How does a small protein grip a surface that mixes exposed aromatic rings, charged side chains and the backbone of a β-strand? Burying the rings is favorable, but each polar group stripped of water needs a new partner. Our target, a bacterial DUF4143 domain-containing protein, poses this problem.

Target sequence: MVPLWFWRTVQGTEVDLLVEHGGRLIAIETKFTENPDHSALKGIKALKRFYGEALFEKGYIACRTQSPFPLDKDVEALPVSHIDQYLE

Starting design, a 76-residue minibinder: NNLTLKERLLAVKEAQGQEIVRIAELNSSQIRYVSAFLERRIEDQEKGRKKVKNSKNVDEIIALLEMGLSRVEAAQ

Predicted complex (target, then binder):
Amino acid sequence: MVPLWFWRTVQGTEVDLLVEHGGRLIAIETKFTENPDHSALKGIKALKRFYGEALFEKGYIACRTQSPFPLDKDVEALPVSHIDQYLE
Amino acid sequence: NNLTLKERLLAVKEAQGQEIVRIAELNSSQIRYVSAFLERRIEDQEKGRKKVKNSKNVDEIIALLEMGLSRVEAAQ
Repeated sequence: MVPLWFWRTVQGTEVDLLVEHGGRLIAIETKFTENPDHSALKGIKALKRFYGEALFEKGYIACRTQSPFPLDKDVEALPVSHIDQYLE
Repeated sequence: NNLTLKERLLAVKEAQGQEIVRIAELNSSQIRYVSAFLERRIEDQEKGRKKVKNSKNVDEIIALLEMGLSRVEAAQ
């Protein structure tokens, strides 16, 4: 079973989807772009500040890129159609 | 740390004034709904719809997931 969560701060910062995986969180943002940049990390960075690095497993930017590429140490951009493969 | 992930998530909600809501639990055959949900959010951005941050955002996510689950049940 895979629990799904929505997360938002009182300031309105949010992450589109949180997934529980192995006792930690996978965070997923969406962007209509082939090439997300570091501005796409804003919500995930806020999430990590609130919950701490120990609860965070991995971040994904689901987008229109053709193949996966890293955006940060623990965040990758992925083709949105590939997301299911990463949520086992 | 002795707290479960759920307890830690909910404790921060109360202390920090943030919202976290359990939306659903999916089995392995239902994981493809996540991709469908995310695809729709990208399509909304393409059509000029920015991410909605008002109170109905949570209800909209739940409705989209329920629509996806209903269609799979109908196809069975």

Every structure and binding outcome here is computed from modelled interfaces, with nothing measured. Each trial alters the best design so far, called the parent, and is compared with it.

## Trial 1: R41K

Problem: Binder R41, in helix 2, forms a salt bridge with target D16 and touches T30. Is R41K worth synthesizing for tighter binding?

Solution: Probably not; predicted binding looks unchanged, and the parent stays. Lysine keeps both contacts, suggesting that either positive side chain serves in this arrangement.

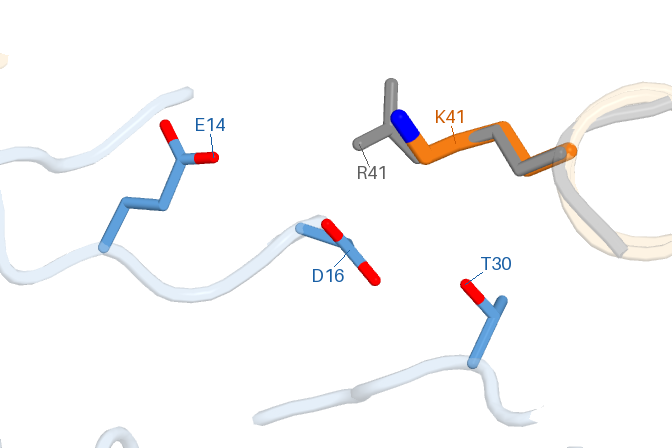
R41K near target E14, D16 and T30, with the old side chain gray, the new one orange and target residues blue. Dashes in these pictures mark polar contacts in a single prediction; the text counts only contacts that most of the models share.

## Trial 2: I23Q and I61T

Problem: Binder loop residue I23 lies against target L4, W5 and F6, making a backbone hydrogen bond to L4. Binder I61, in helix 3, also meets F6. Should I23Q with I61T count as a gain-of-binding variant?

Solution: No, the pair is predicted to be neutral and is dropped. Q23 retains only target W5, while T61 still meets F6. New backbone bonds from the binder's strand to target F6 and R8 may compensate.

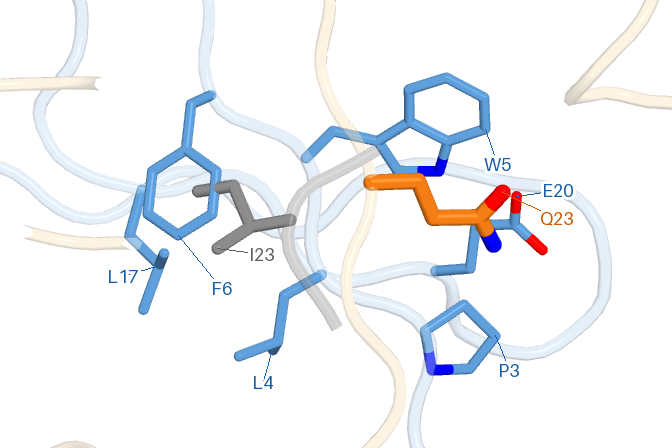
I23Q beside target L4, W5 and F6.

## Trial 3: R8D

Problem: Binder R8, in helix 1, rests against target L55. If we introduce R8D, should we expect improvement?

Solution: No, expect no meaningful change; we keep the parent. The shorter aspartate only grazes target Y51 and L55, so arginine's contact probably contributes little in this pose.

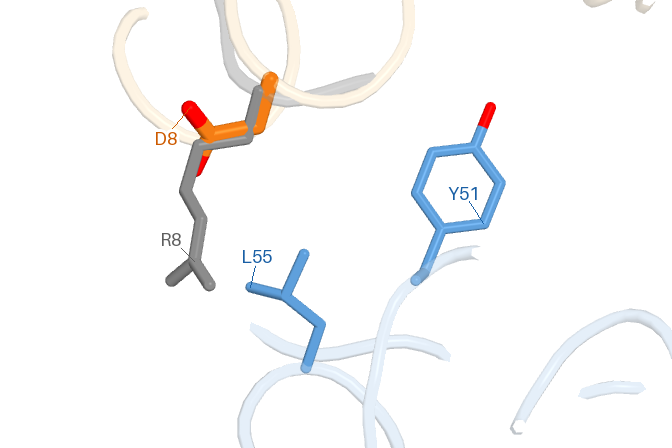
R8D with target Y51 and L55.

## Trial 4: E25A and N57Q

Problem: Binder loop residue E25 touches target M1 and P3, and N57, in binder helix 3, touches target F6. Does E25A with N57Q weaken or strengthen binding?

Solution: Neither; predicted binding is steady, and the parent remains. Alanine keeps target M1 but loses P3, and glutamine still reaches F6. The glutamate's charge appears dispensable.

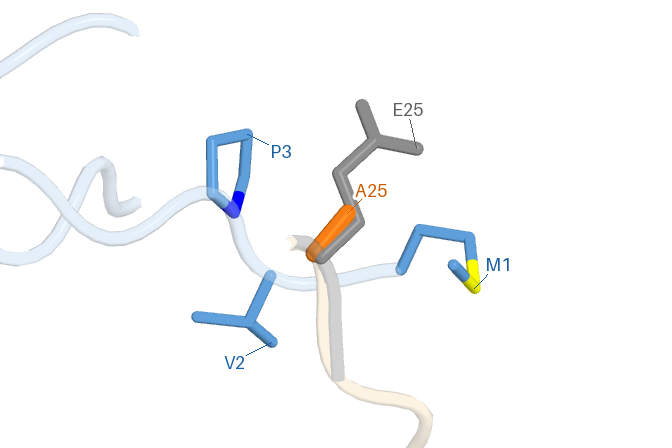
E25A beside target M1, V2 and P3.

## Trial 5: E43K

Problem: Binder E43, in helix 2, only brushes target R64. For binding, is E43K an upgrade or a downgrade?

Solution: Neither; it is a predicted sideways move, which we leave behind. Lysine finds no lasting partner, and binder E39 loses its salt bridge to target R64, suggesting that this bridge adds little.

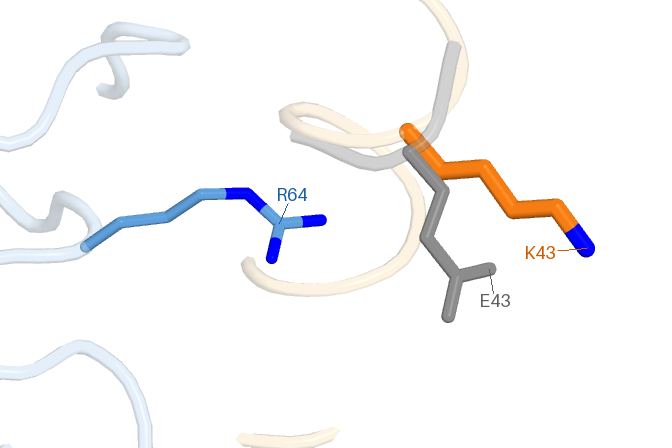
E43K with target R64.

## Trial 6: K6P

Problem: Binder K6, in helix 1, leans on target W5. Is K6P worth making if we want tighter binding?

Solution: Probably not; computed binding is about the same, so lysine stays. Proline touches target W5 and E20. It often disrupts helices, but is probably tolerated this near the start of one.

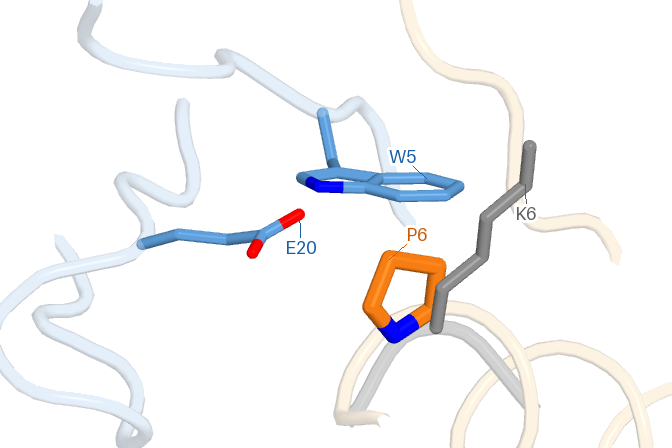
K6P beside target W5 and E20.

## Trial 7: R22L and I42T

Problem: Binder strand residue R22 touches target P3 and W5. In binder helix 2, I42 nestles among target T30, K31, F32, C63, R64 and V80. Is R22L with I42T a gain-of-binding variant?

Solution: No, predicted binding falls sharply, and the pair is discarded. The binder can no longer be placed reliably on the target. A smaller, polar threonine in a partly hydrophobic patch is a plausible cause, but neither substitution is tested alone.

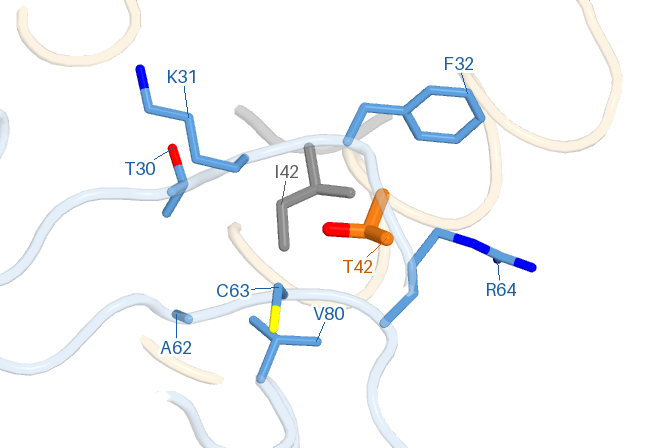
I42T with target T30, F32, C63, R64 and V80.

## Trial 8: E39R

Problem: Binder E39, in helix 2, forms a salt bridge with target R64. Should we expect E39R to improve the binder?

Solution: No, expect much the same binding; the parent stands. Arginine gives up the bridge and merely skims target V80 and S81. Water competes for charged groups, which may explain why the pairing is expendable.

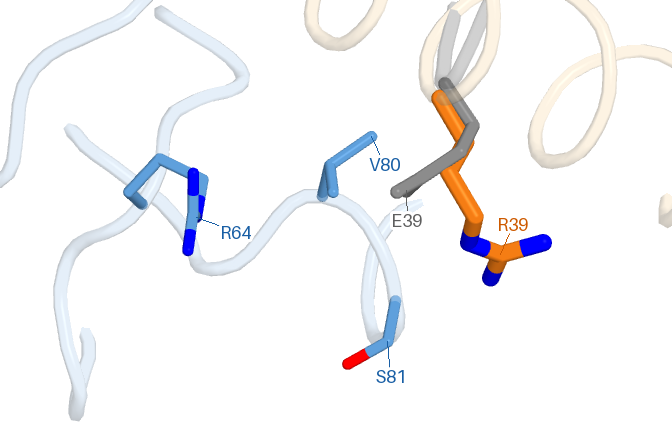
E39R near target R64, V80 and S81.

## Trial 9: I20V and N57P

Problem: Binder strand residue I20 sits against target W5 and W7, while binder N57 meets target F6. Does I20V with N57P weaken or strengthen binding?

Solution: Neither; modelled binding holds steady, and the pair is not kept. Valine still reaches both tryptophans and proline meets F6, so the aromatic surface probably stays adequately covered.

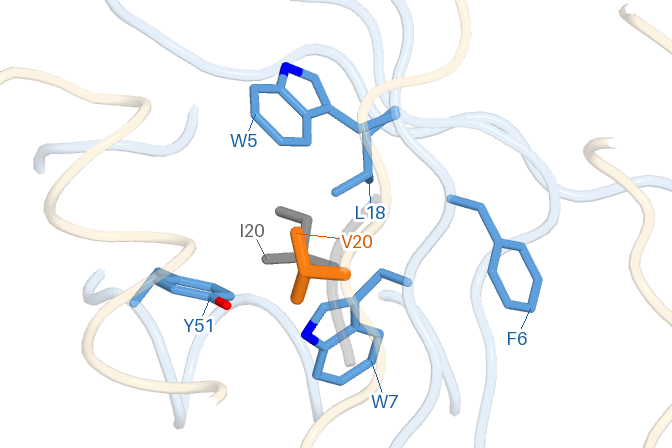
I20V with target W5, F6, W7 and Y51.

## Trial 10: L65M

Problem: Binder L65, in helix 3, makes only glancing contact with target L4. Is L65M an upgrade or a downgrade?

Solution: Neither, by prediction, so leucine stays. Methionine makes no consistent contact with the target. Exchanging similar hydrophobic residues at the margin of this interface probably matters little.

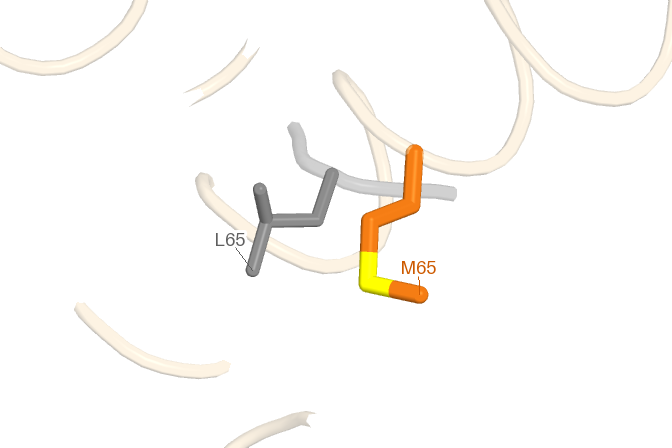
L65M, with the old binder overlaid on the new pose.

## Trial 11: F37G

Problem: Binder F37, in helix 2, only grazes target D16. Is F37G worth synthesizing for tighter binding?

Solution: No, it is predicted to bind far worse and is rejected. No dependable bound arrangement emerges. The ring's slight target contact cannot explain this; it may support the binder's own fold, and flexible glycine may also destabilize the helix.

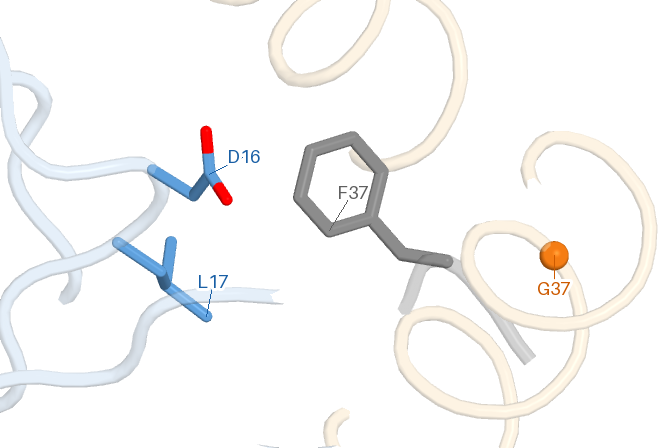
F37G laid onto the earlier pose, with target D16 and L17.

## Trial 12: V12L and R22E

Problem: Binder loop residue V12 touches target Y51, and binder R22 touches target P3 and W5. Should V12L with R22E be considered a gain-of-binding variant?

Solution: No, the predicted effect is neutral, and the parent remains. Leucine reaches target F50 as well as Y51, while glutamate keeps only W5. Position 22 apparently needs no positive charge here, though opposing effects could cancel.

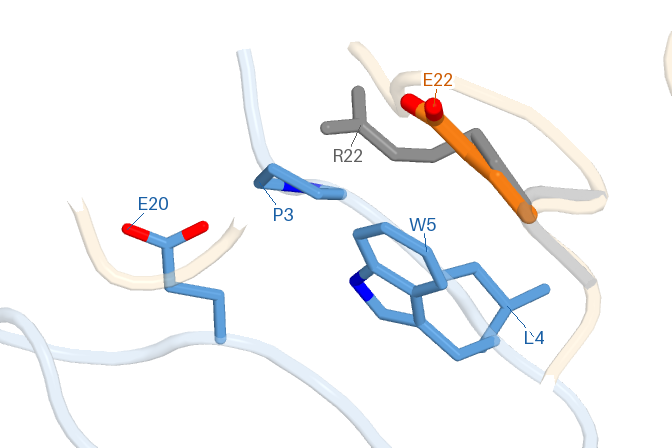
R22E near target P3, W5 and E20.

## Trial 13: E14P

Problem: Binder E14 sits in a loop, without a regular partner on the target. If we introduce E14P, should we expect improvement?

Solution: Yes, improvement is expected, and this variant becomes the parent. Proline rests against target F50. Target Y51 gains a hydrogen bond from binder Q18 and contact with binder I20, though it loses its bond to binder L9. Proline's nonpolar ring suits an aromatic neighbor, and its rigidity may steady the loop.

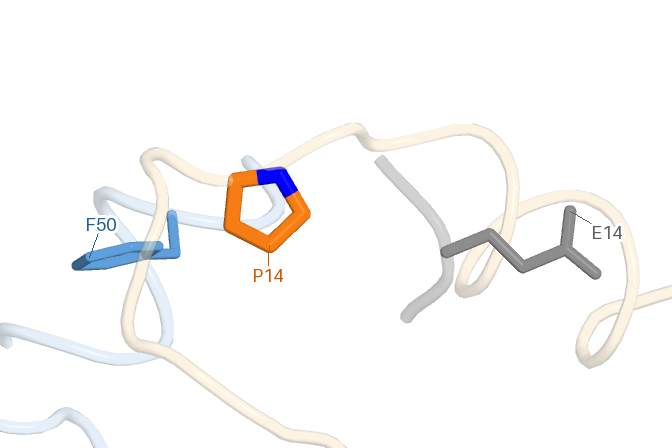
E14P beside target F50, with the old binder overlaid on the new pose.

## Trial 14: Q45F and N57D

Problem: Binder Q45, in helix 2, hydrogen-bonds to target T30 and the backbone of F32, and touches K31. Binder N57 now only brushes target F6. Does Q45F with N57D weaken or strengthen binding?

Solution: It greatly strengthens predicted binding, and both substitutions join E14P in the parent. F45 lies against target T30, K31 and F32, while D57 forms a salt bridge with target R64. The binder resettles, bringing helix 3 onto target V80 and L87, which helix 2 covers in the starting design. Aromatic packing and charge pairing may both favor this arrangement, but we cannot separate their shares.

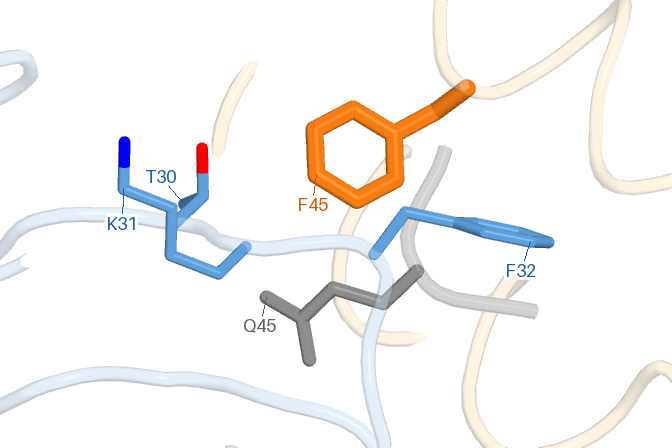
Q45F with target T30, K31 and F32, the old binder overlaid on the new pose.

## Trial 15: F45G and I61V

Problem: Binder F45 covers target T30, K31 and F32, and binder I61 now meets target T30, C63 and V80. Is F45G with I61V an upgrade or a downgrade?

Solution: A large predicted downgrade, so we keep the parent. Both positions disengage from the target and the binder moves. Removing hydrophobic bulk from two helices probably undermines the arrangement, although either substitution could dominate.

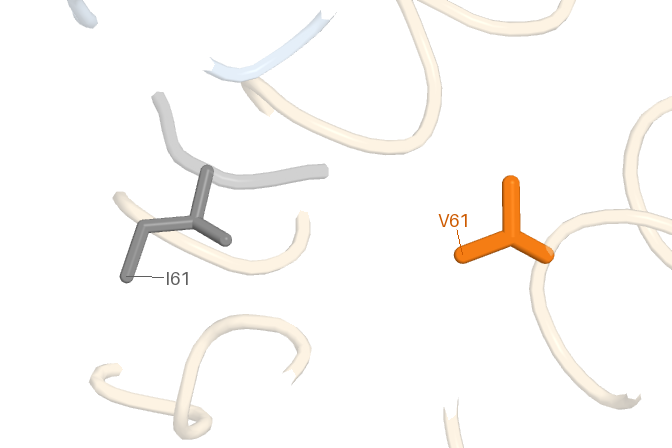
I61V, with the old binder superimposed on the new pose.

## Trial 16: I61L and L64S

Problem: Binder I61 touches target T30, C63 and V80; a helical turn away, binder L64 meets target L17, V80 and L87. Is I61L with L64S worth making for tighter binding?

Solution: No, it is predicted to bind far worse and is set aside. L61 keeps its predecessor's partners and adds target A62, but S64 scarcely reaches the surface. Small, polar serine facing a hydrophobic patch is the likelier cause, though the pair does not prove it.

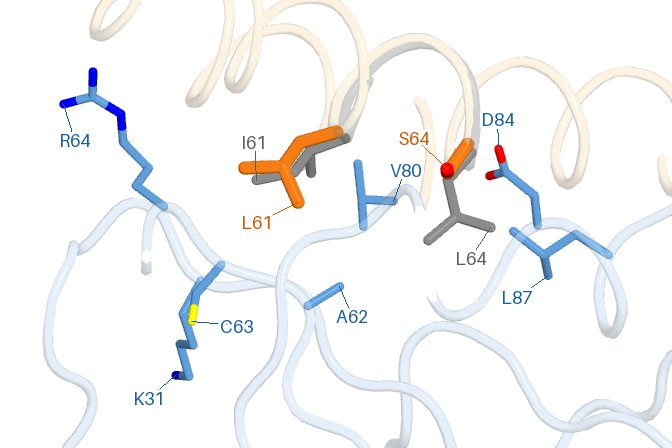
I61L and L64S with target A62, C63, V80 and L87.

## Trial 17: R71E

Problem: Binder R71, in helix 3, lies along target M1 and L4 and hydrogen-bonds to the backbone of V2. Should R71E count as a gain-of-binding variant?

Solution: No, it suffers a large predicted loss, and arginine stays. Glutamate holds none of these contacts, and the binder repositions. Being shorter and unable to donate a hydrogen bond to a backbone carbonyl, it probably cannot secure this end of the helix.

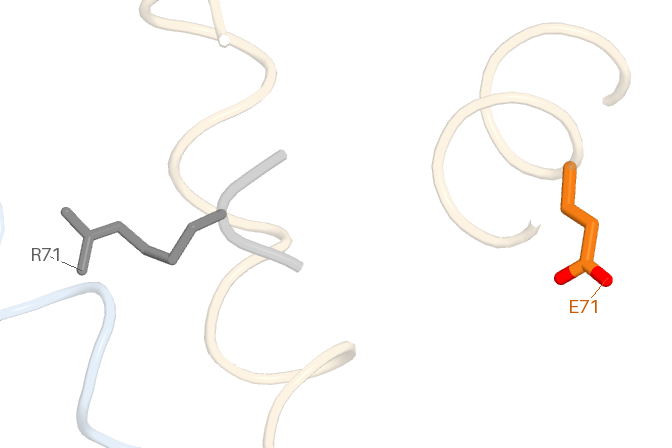
R71E, with the old binder laid over the new pose.

## Trial 18: Q18H

Problem: Binder loop residue Q18 hydrogen-bonds to target W7 and rests against W7 and F50. Should we expect Q18H to improve the binder?

Solution: No, expect no meaningful change; glutamine stays. Histidine hydrogen-bonds to target W7 and Y51 and touches T9, F50 and Y51. Its polar ring seems to do glutamine's job, with no evident benefit from the added contacts.

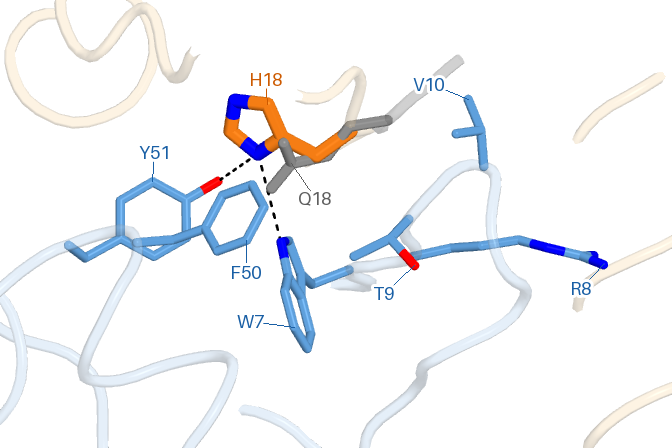
Q18H among target W7, T9, F50 and Y51.

## Trial 19: Q18V

Problem: Binder Q18 offers target W7 a hydrogen bond while touching both W7 and F50. Does Q18V weaken or strengthen binding?

Solution: It greatly weakens predicted binding and is not kept. Valine touches both rings but loses the hydrogen bond, and the binder shifts, breaking the bonds from its R8 to the target backbone at G23 and A54. Since glutamine and histidine both serve, hydrogen bonding is probably what this position needs.

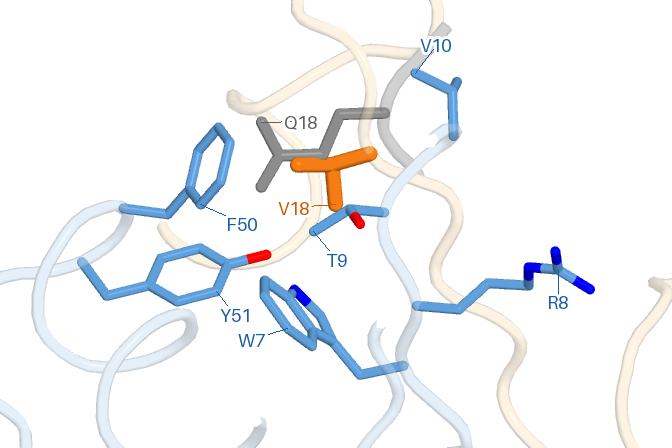
Q18V among target W7, T9, F50 and Y51.

## What the target asks of a binder

The best design carries E14P, Q45F and N57D. It is predicted to bind far better than the start, through a confidently modelled interface.

Final sequence: NNLTLKERLLAVKPAQGQEIVRIAELNSSQIRYVSAFLERRIEDFEKGRKKVKNSKDVDEIIALLEMGLSRVEAAQ

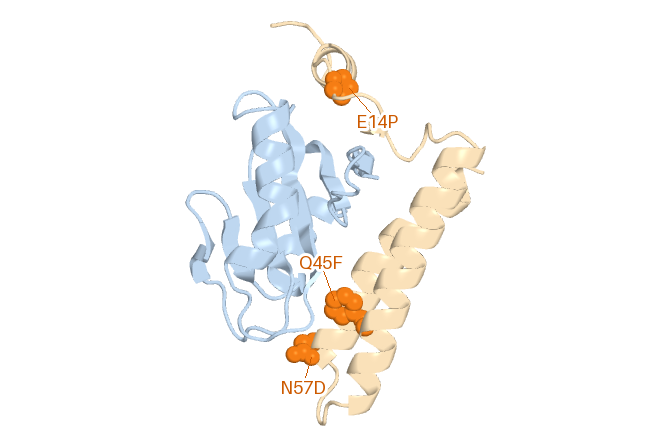
The final complex, with the target pale blue, the binder pale orange and side chains that differ from the start as orange spheres.

The predictions favor a binder whose E19, V21 and I23 pair with the target's strand backbone, while helix 1 and I20 cover target W5 and Y51. Nearby, they favor proline at binder position 14, and glutamine or histidine at 18 to hydrogen-bond with target W7.

On the binder's other helices, they favor aromatic F45 beside target F32 together with acidic D57 opposite target R64. Bulky hydrophobic side chains at 61 and 64 suit the patch around target V80, and arginine at 71 reaches the backbone of target V2. Binder F37 is worth preserving too, and touches target E14 and D16 in the final pose.

The predictions argue against glycine at binder position 37, valine at 18 and glutamate at 71. From paired substitutions, they also caution against putting small or polar residues where the helices bury large hydrophobic ones against the target.